User: How can a small helical binder cover exposed hydrophobic side chains while also satisfying the charges and loop backbone around them? That is the problem at this site on a phosphoglycerate mutase from the Parcubacteria group.

The target sequence: MRLYIDVMRHAHATKVPGVDDLYRPLSEMGISQALAARDRYRNEFEKIRLVLHSPAPRALCTAAIIIGEVRQPFINVDRLWTFRNQRFGNQQWQAFDKYGYELPKYLEDPVAAEAMHYFGSHAAIEVLNQMDLMLGLGDYDGDIVIVAGHAVCSNFLAFHLSGKQDDNVFKIALAETRRLRLVFEDGKYVGIAKDDH

The starting minibinder, 88 residues long: MTQREEYEELKKIYEELEKEAEEKGLYTREVANLFVAVKQFLPVAKYLIDEGAVFGYEYVINYLKENVKKAQKEVKKAKKEVEKEQKQ

Computed backbone of the complex, before any changes:
């Protein structure tokens, strides 16, 4: 039985003075990106079994625009954003401030890498737990789980979902609204689908 | 009540709340966060109605309702703090 996990980057967001980074809204460009991305899923809506999103409104907003016709549940997963551990959370924010979207630099800095792997491992556990709850019975062949998250975070999440075995997830810089489609066969990770990132 | 009527009612409630907060200087950080969340999703809810995306609309409108309730509580809290400071 084949299952896909689509680890998606939210659409372009803007800053609003006096508002926490968690609440940054989609820009007009971000809304246009999400509308365009909807076409990539139009023929797969019936296969989408579960939509997980980070607590950031921009992640939910991206998913709602792209796949709002999907009947299956949308579930908030705090671990897709939260920096629950104060030390690792501070290290993550310092890395974001220092490196932005330059993914290789996170891997080269042991402090940044440690914090991002802490994030990725805990995010992956929660994603897998939600999948166990929601996919437990029946035929899910060709089904898709959507995970709407954030740049760089998504790459570390994907690495941990692969069972920490697929370094190729780190060679892909996700564009806004794009995804890493992770492929599982009979519960075993087999690779990243070839796709436009 | 239709989805469009539900949407318009919630939008009006939010707009009245936003107006009160602006007029009385009640923009705490918590109020600002909640207002941006609600304001961002109002056009998304309308888009989903217009596209016939019934299930996405239901999730988004419930998210909006919950955050409007939180915003009402935070505006009330901020109003009490402003009144307290004015009394010295």
């Amino acid at each position: 039985m084949r299952l896909y996990i689509d680890v998606m980057r939210h659409a372009h967001a803007t800053k609003v003075p006096g508002v926490d980074d968690l609440y940054r809204p989609l820009s007009e460009m971000g809304i246009s990106q999400a509308l365009a991305a909807r076409d990539r899923y139009r023929n797969e809506f019936e296969k989408i079994r579960l939509v997980l999103h980070s607590p950031a409104p921009r992640a939910l907003c991206t998913a709602a625009i792209i796949i709002g016709e999907v009947r299956q549940p949308f579930i908030n997963v705090d671990r897709l954003w939260t920096f629950r551990n104060q030390r690792f959370g501070n290290q993550q924010w310092q890395a974001f401030d220092k490196y932005g979207y330059e993914l290789p630099k996170y891997l080269e800095d042991p402090v940044a890498a440690e914090a991002m792997h802490y994030f990725g491992s805990h995010a992956a556990i929660e994603v897998l737990n939600q999948m166990d709850l929601m996919l437990g019975l029946g035929d899910y062949d060709g089904d898709i789980v959507i995970v709407a998250g954030h740049a760089v975070c998504s790459n570390f999440l994907a690495f941990h979902l692969s069972g920490k075995q697929d370094d190729n997830v780190f060679k892909i810089a996700l564009a806004e609204t794009r995804r890493l489609r992770l492929v599982f066969e009979d519960g075993k990770y087999v690779g990243i689908a070839k796709d436009d990132h | 009540m239709t989805q469009r009527e539900e949407y318009e009612e919630l939008k009006k409630i939010y707009e009245e709340l936003e107006k009160e907060a602006e007029e009385k200087g009640l923009y705490t950080r918590e109020v600002a966060n909640l207002f941006v969340a609600v304001k961002q999703f109002l056009p998304v809810a309308k888009y989903l109605i217009d596209e016939g995306a019934v299930f996405g609309y239901e999730y988004v409108i419930n998210y909006l309702k919950e955050n409007v309730k939180k915003a009402q509580k935070e505006v009330k809290k901020a109003k009490k703090e402003v009144e307290k400071e004015q009394k010295q």

Reply: The binder sets its second and third helices against a target helix bearing L60, C61, A64 and I65. Flanking that helix are two target loop regions, one around D20 and one from G68 to Q72. All structures and outcomes here are computed, and experiments might show something different.

User: Say we engineer A32E+N33V+V36M+F55Q into the binder. Gain, loss, or no real change in binding?

Reply: A large predicted loss. In the starting binder, N33 hydrogen-bonds to the side chain and backbone of target D20, V36 rests on target V19 and P25, and F55 lies against target V70 and R71, while A32 only grazes the surface. The variant has no reliable bound arrangement. Valine cannot supply asparagine's side-chain hydrogen bonds, but no swap can be blamed individually.

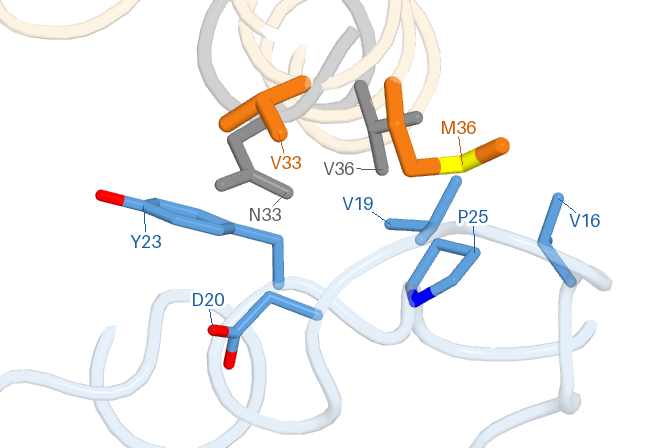
V36M and N33V near target V19, D20, Y23 and P25, with old side chains gray, new ones orange and target residues blue. These views use one predicted model apiece and draw its polar contacts as dashes; only those that persist from model to model count as bonds in the text.

User: Is E58Y+Y63G expected to increase affinity for the target?

Reply: Yes, an increase is expected, and both swaps carry forward. On the binder's third helix, position 58 has no lasting contact either way, and glycine gives up Y63's contact with target L60. Binder Y59 gains target I67 and a hydrogen bond to the V70 backbone, though binder E51 loses its salt bridge to target R38. Removing bulk may let the helix settle differently, but the contacts leave the gain largely unexplained.

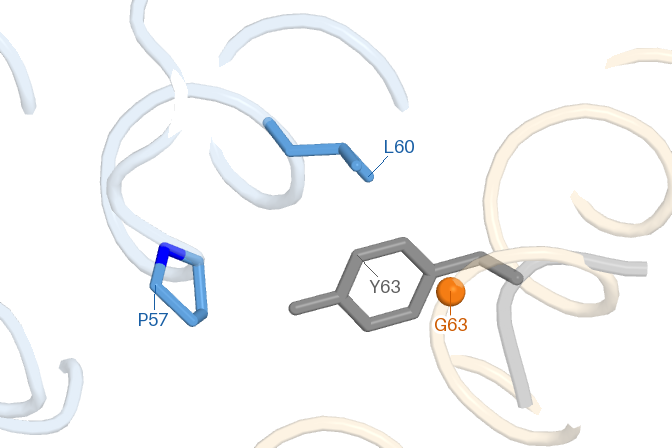
Y63G beside target P57 and L60.

User: Is F41D+E51V harmful or helpful?

Reply: Very harmful, by the prediction. F41, on the binder's second helix, covers target P57, L60 and C61, whereas aspartate reaches only C61. Binder Q40 also loses hydrogen bonds to the target backbone, and V51 merely brushes target E69. Placing a charge against a nonpolar patch is a plausible cost.

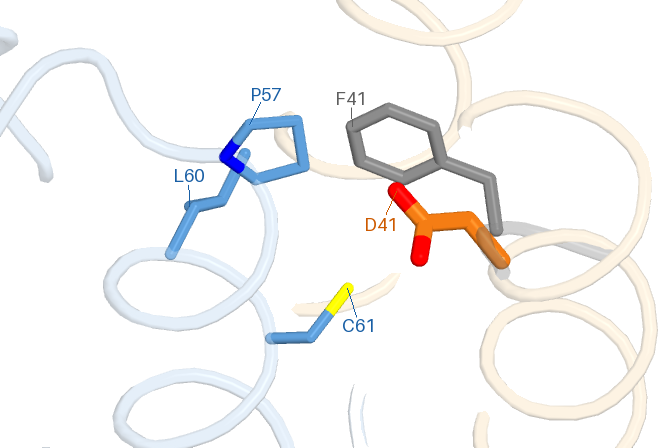
F41D with target P57, L60 and C61.

User: Does Y27N+A45I+F55P+Y59K improve binding?

Reply: No, it makes predicted binding worse. Binder positions 27 and 45 stay out of steady contact. Proline at 55, which has no amide hydrogen, loses a backbone hydrogen bond with target G68, along with the packing against V70 and R71. Lysine at 59 keeps the hydrogen bonds to the target's V70 and Q72 backbone but leaves A64 and I67, so lost nonpolar coverage may contribute.

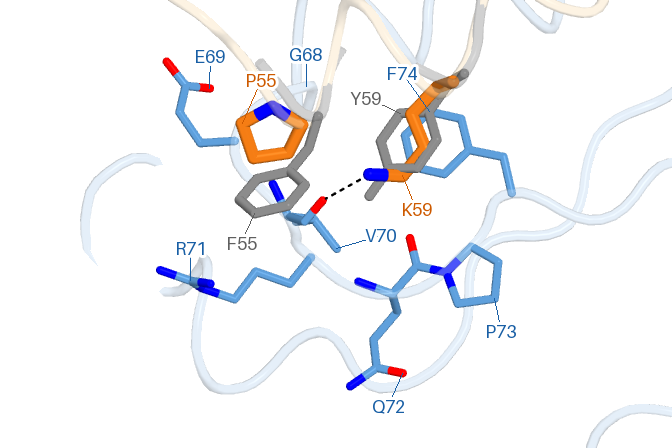
Y59K and F55P along target residues G68 to F74.

User: Up, down, or flat: binding after F41Y+L48F?

Reply: Up, as modelled, making this the best design so far. Binder Y41 covers the same target residues as phenylalanine. Further along the second helix, L48 only skims target A64, I65 and G68, while F48 sits against them. The larger ring probably fills space over the small alanine and glycine, although neither swap is tested alone.

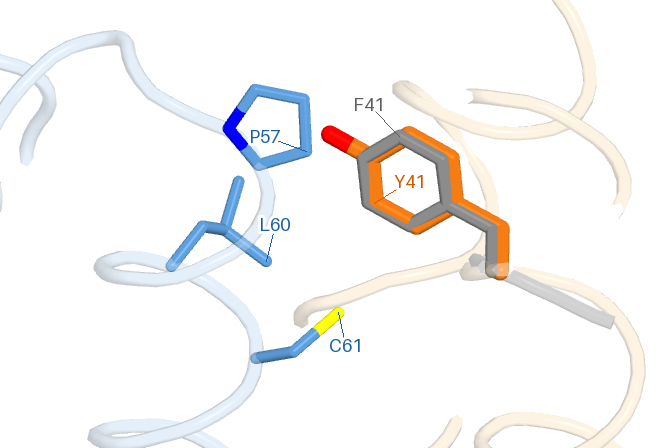
F41Y beside target P57, L60 and C61.

User: Would N33V+F55Q bind any differently from the best design so far?

Reply: Yes, far more weakly in the prediction, with no dependable placement on the target. These swaps remove the amide that bonds to target D20 and the ring lying on target V70 and R71. The pair is thus damaging even with binder positions 32 and 36 untouched, perhaps because it loosens both ends of the interface.

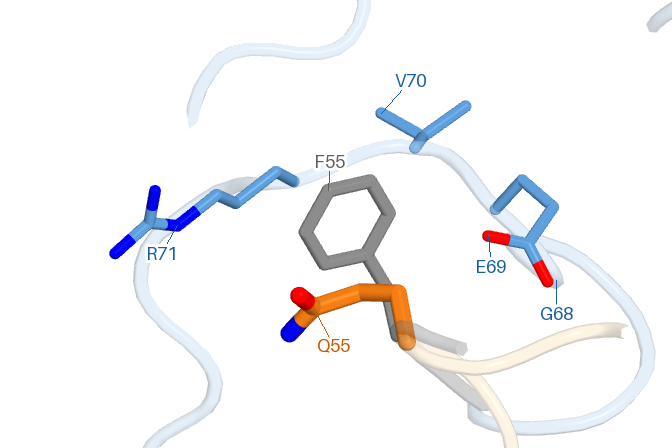
F55Q near target G68, E69, V70 and R71.

User: Say we introduce N33L+Y59Q. Gain, loss, or no real change?

Reply: A large computed loss, and the bound structure is again uncertain. Leucine resembles asparagine in size but cannot replace its hydrogen bonds to target D20. Glutamine lacks the ring that binder Y59 lays against target A64, I67, G68 and F74. Either could be responsible.

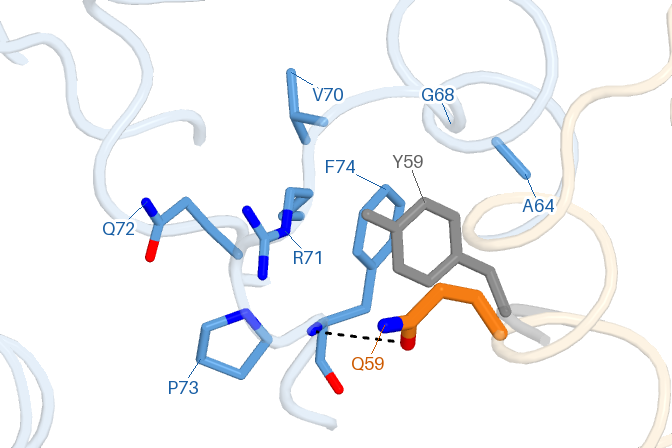
Y59Q among target A64, G68 and V70 to F74.

User: Is F48Y+Y59L expected to increase affinity?

Reply: No; a large decrease is expected. Binder Y48 keeps target A64 and G68 but loses I65. Binder L59 retains only target F74, with no hydrogen bonds to the V70 and Q72 backbone. This suggests that hydrophobicity alone is insufficient at 59, though the added hydroxyl at 48 may also be costly.

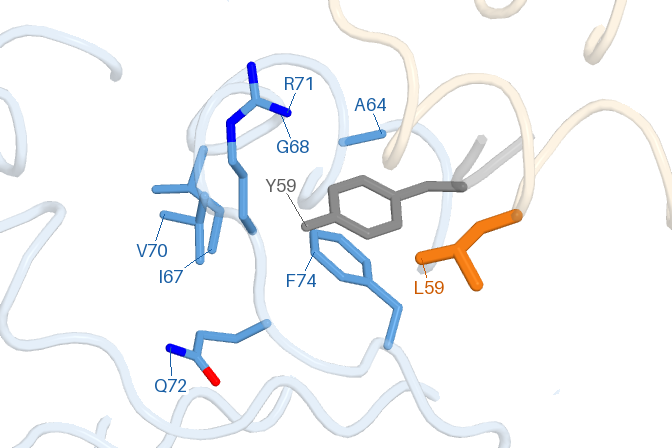
Y59L with target A64, I67, V70, Q72 and F74.

User: Is R29Y+V60W harmful or helpful?

Reply: Strongly harmful, according to the model, which yields no trustworthy complex. Tyrosine lacks the charge behind binder R29's salt bridge to target D20. Binder V60 lies just within reach of target L60 and A64, so tryptophan might crowd the interface there.

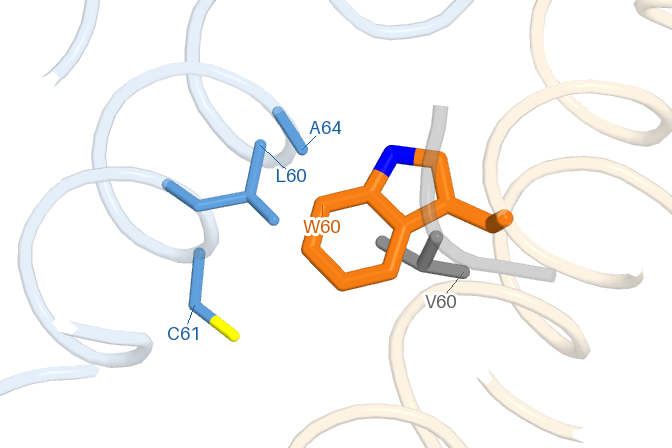
V60W facing target L60, C61 and A64.

User: Does V36I+Q40S improve binding?

Reply: No, it is predicted to be roughly neutral, and the swaps are not kept. Binder I36 trades target P25 for Y23 while staying on V16 and V19. Binder S40 bonds to the backbone of target Y23 instead of L26 and still touches P25 and P57. Binder R29 and N33 lose their bonds to the target D20 side chain, so those particular bonds seem dispensable here.

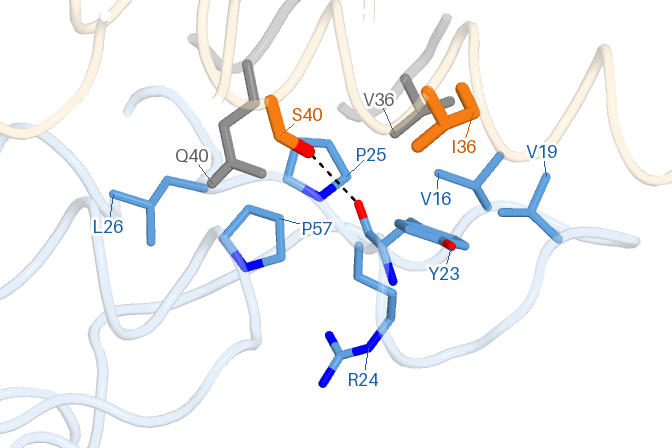
Q40S and V36I near target V16, V19, Y23, P25, L26 and P57.

User: Up, down, or flat: binding after G56D+Y59G?

Reply: Down sharply, in the prediction. Binder G56 makes a backbone hydrogen bond with target G68, a close approach that aspartate loses and may be too bulky for. Glycine at 59 gives up tyrosine's packing and hydrogen bonds, scarcely reaching target L60 and F74. Both swaps plausibly loosen the third helix from the target loop.

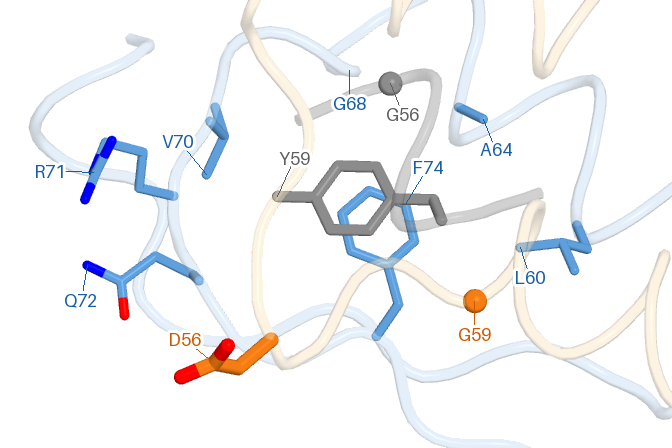
Y59G and G56D with target L60, A64, G68, V70, Q72 and F74.

User: Would R29N+E30T+N33S+F55W bind any differently from the best design so far?

Reply: Yes, more weakly, as computed. E30T removes a negative charge near target D20, which should help, but R29N removes the salt bridge to it. Binder S33 keeps a bond to the D20 backbone while losing the one to its side chain. Binder W55 still covers target V70 and R71, so the reduced hold around D20 is a possible cause, though an uncertain one.

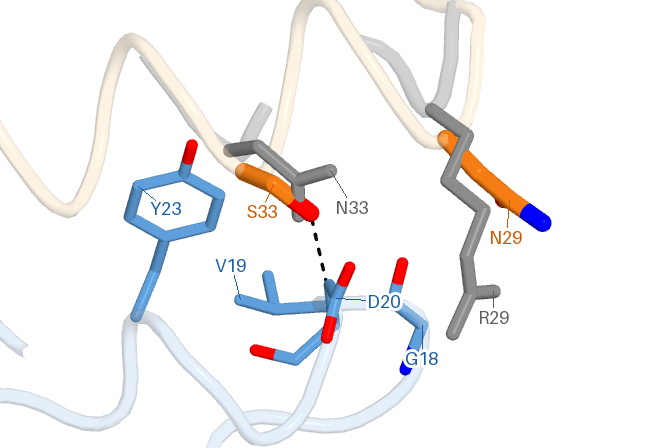
N33S and R29N beside target G18, V19, D20 and Y23.

User: Say we make Y41L+Y59F. Gain, loss, or no real change?

Reply: A large predicted loss. Binder L41 keeps target C61 but no longer covers P57 or L60. Binder F59, lacking the hydroxyl, loses the hydrogen bonds to the target backbone and lies against Q72, P73 and F74, away from A64 and I67. The hydroxyl may help position the ring.

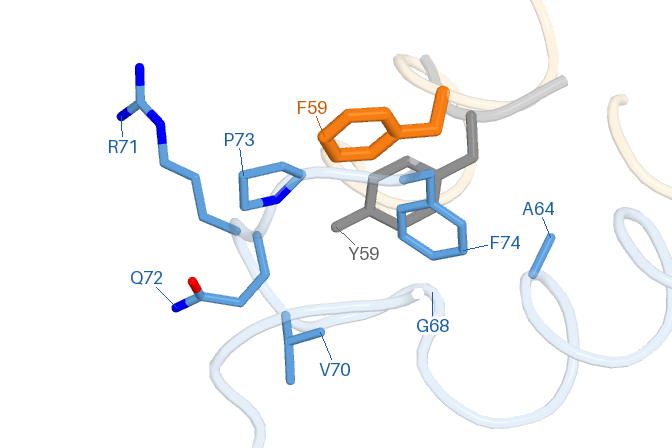
Y59F among target A64, G68 and V70 to F74.

User: Is R29G+Y41L expected to increase affinity?

Reply: No; a decrease is expected. Glycine removes the salt bridge to target D20, and leucine makes only glancing contact with target L60 and C61. With binder position 63 also a glycine, the target's P57 and L60 patch probably lacks adequate cover.

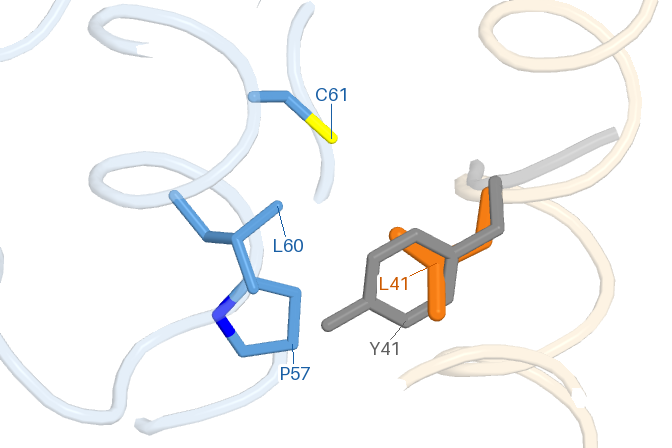
Y41L with target P57, L60 and C61.

User: Is Y41V+P43K+Y47L+G63Y harmful or helpful?

Reply: Helpful, by the prediction, and all four swaps are kept. Binder V41 hardly reaches target C61, but the restored Y63 covers target P57 and L60, possibly taking over from the ring at 41. Binder K43 adds a salt bridge to target E28 and packs against I31, where proline has no steady contact. Binder L47 trades target L35 and R38 for I65, while binder E51 pairs with R38 again. The individual contributions cannot be separated.

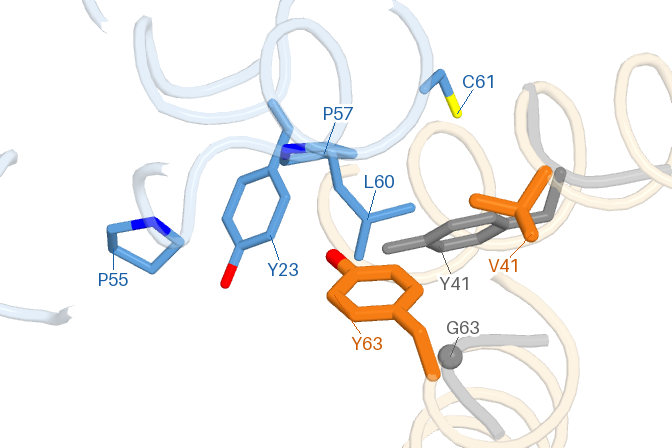
Y41V and G63Y near target Y23, P55, P57, L60 and C61.

User: Which design is best overall?

Reply: That last variant, which is predicted to be far better than the start. Its net swaps are F41V+P43K+Y47L+L48F+E58Y.

Its sequence: MTQREEYEELKKIYEELEKEAEEKGLYTREVANLFVAVKQVLKVAKLFIDEGAVFGYYYVINYLKENVKKAQKEVKKAKKEVEKEQKQ

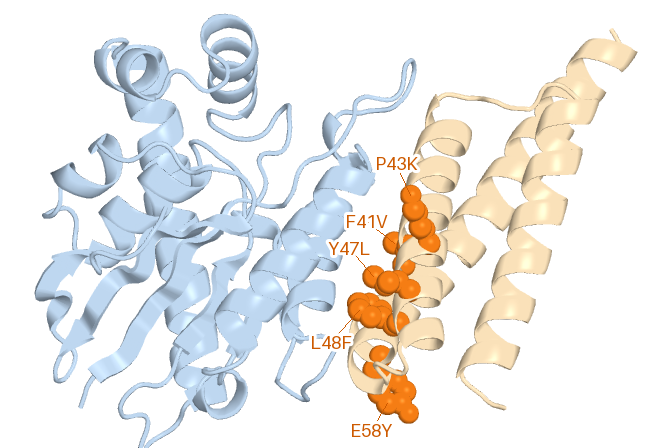
The whole final complex, with the target pale blue, the binder pale orange and side chains that differ from the start as orange spheres.

User: What does this target want from a binder?

Reply: The predictions favor a nonpolar center with polar anchors around it, though each preference is inferred from combined swaps. In the center, binder V44, L47 and F48 cover target C61, A64 and I65. An aromatic ring at binder 41 or 63 suits target P57 and L60.

At one end, the predictions favor binder Y59, which combines ring packing with hydrogen bonds to the target backbone, alongside glycine at 56 and an aromatic at 55. At the other, they favor a hydrogen-bonding N33 and a positive R29 facing target D20. Binder K43 and E51 complement target E28 and R38, while binder 36 and 40 tolerate isoleucine and serine together.

They argue against hydrophobic replacements for binder N33, losing the ring or hydroxyl of Y59, aspartate at 41 or 56, and leaving target P57 and L60 without a covering ring. Great bulk at binder 60 may also be unfavorable.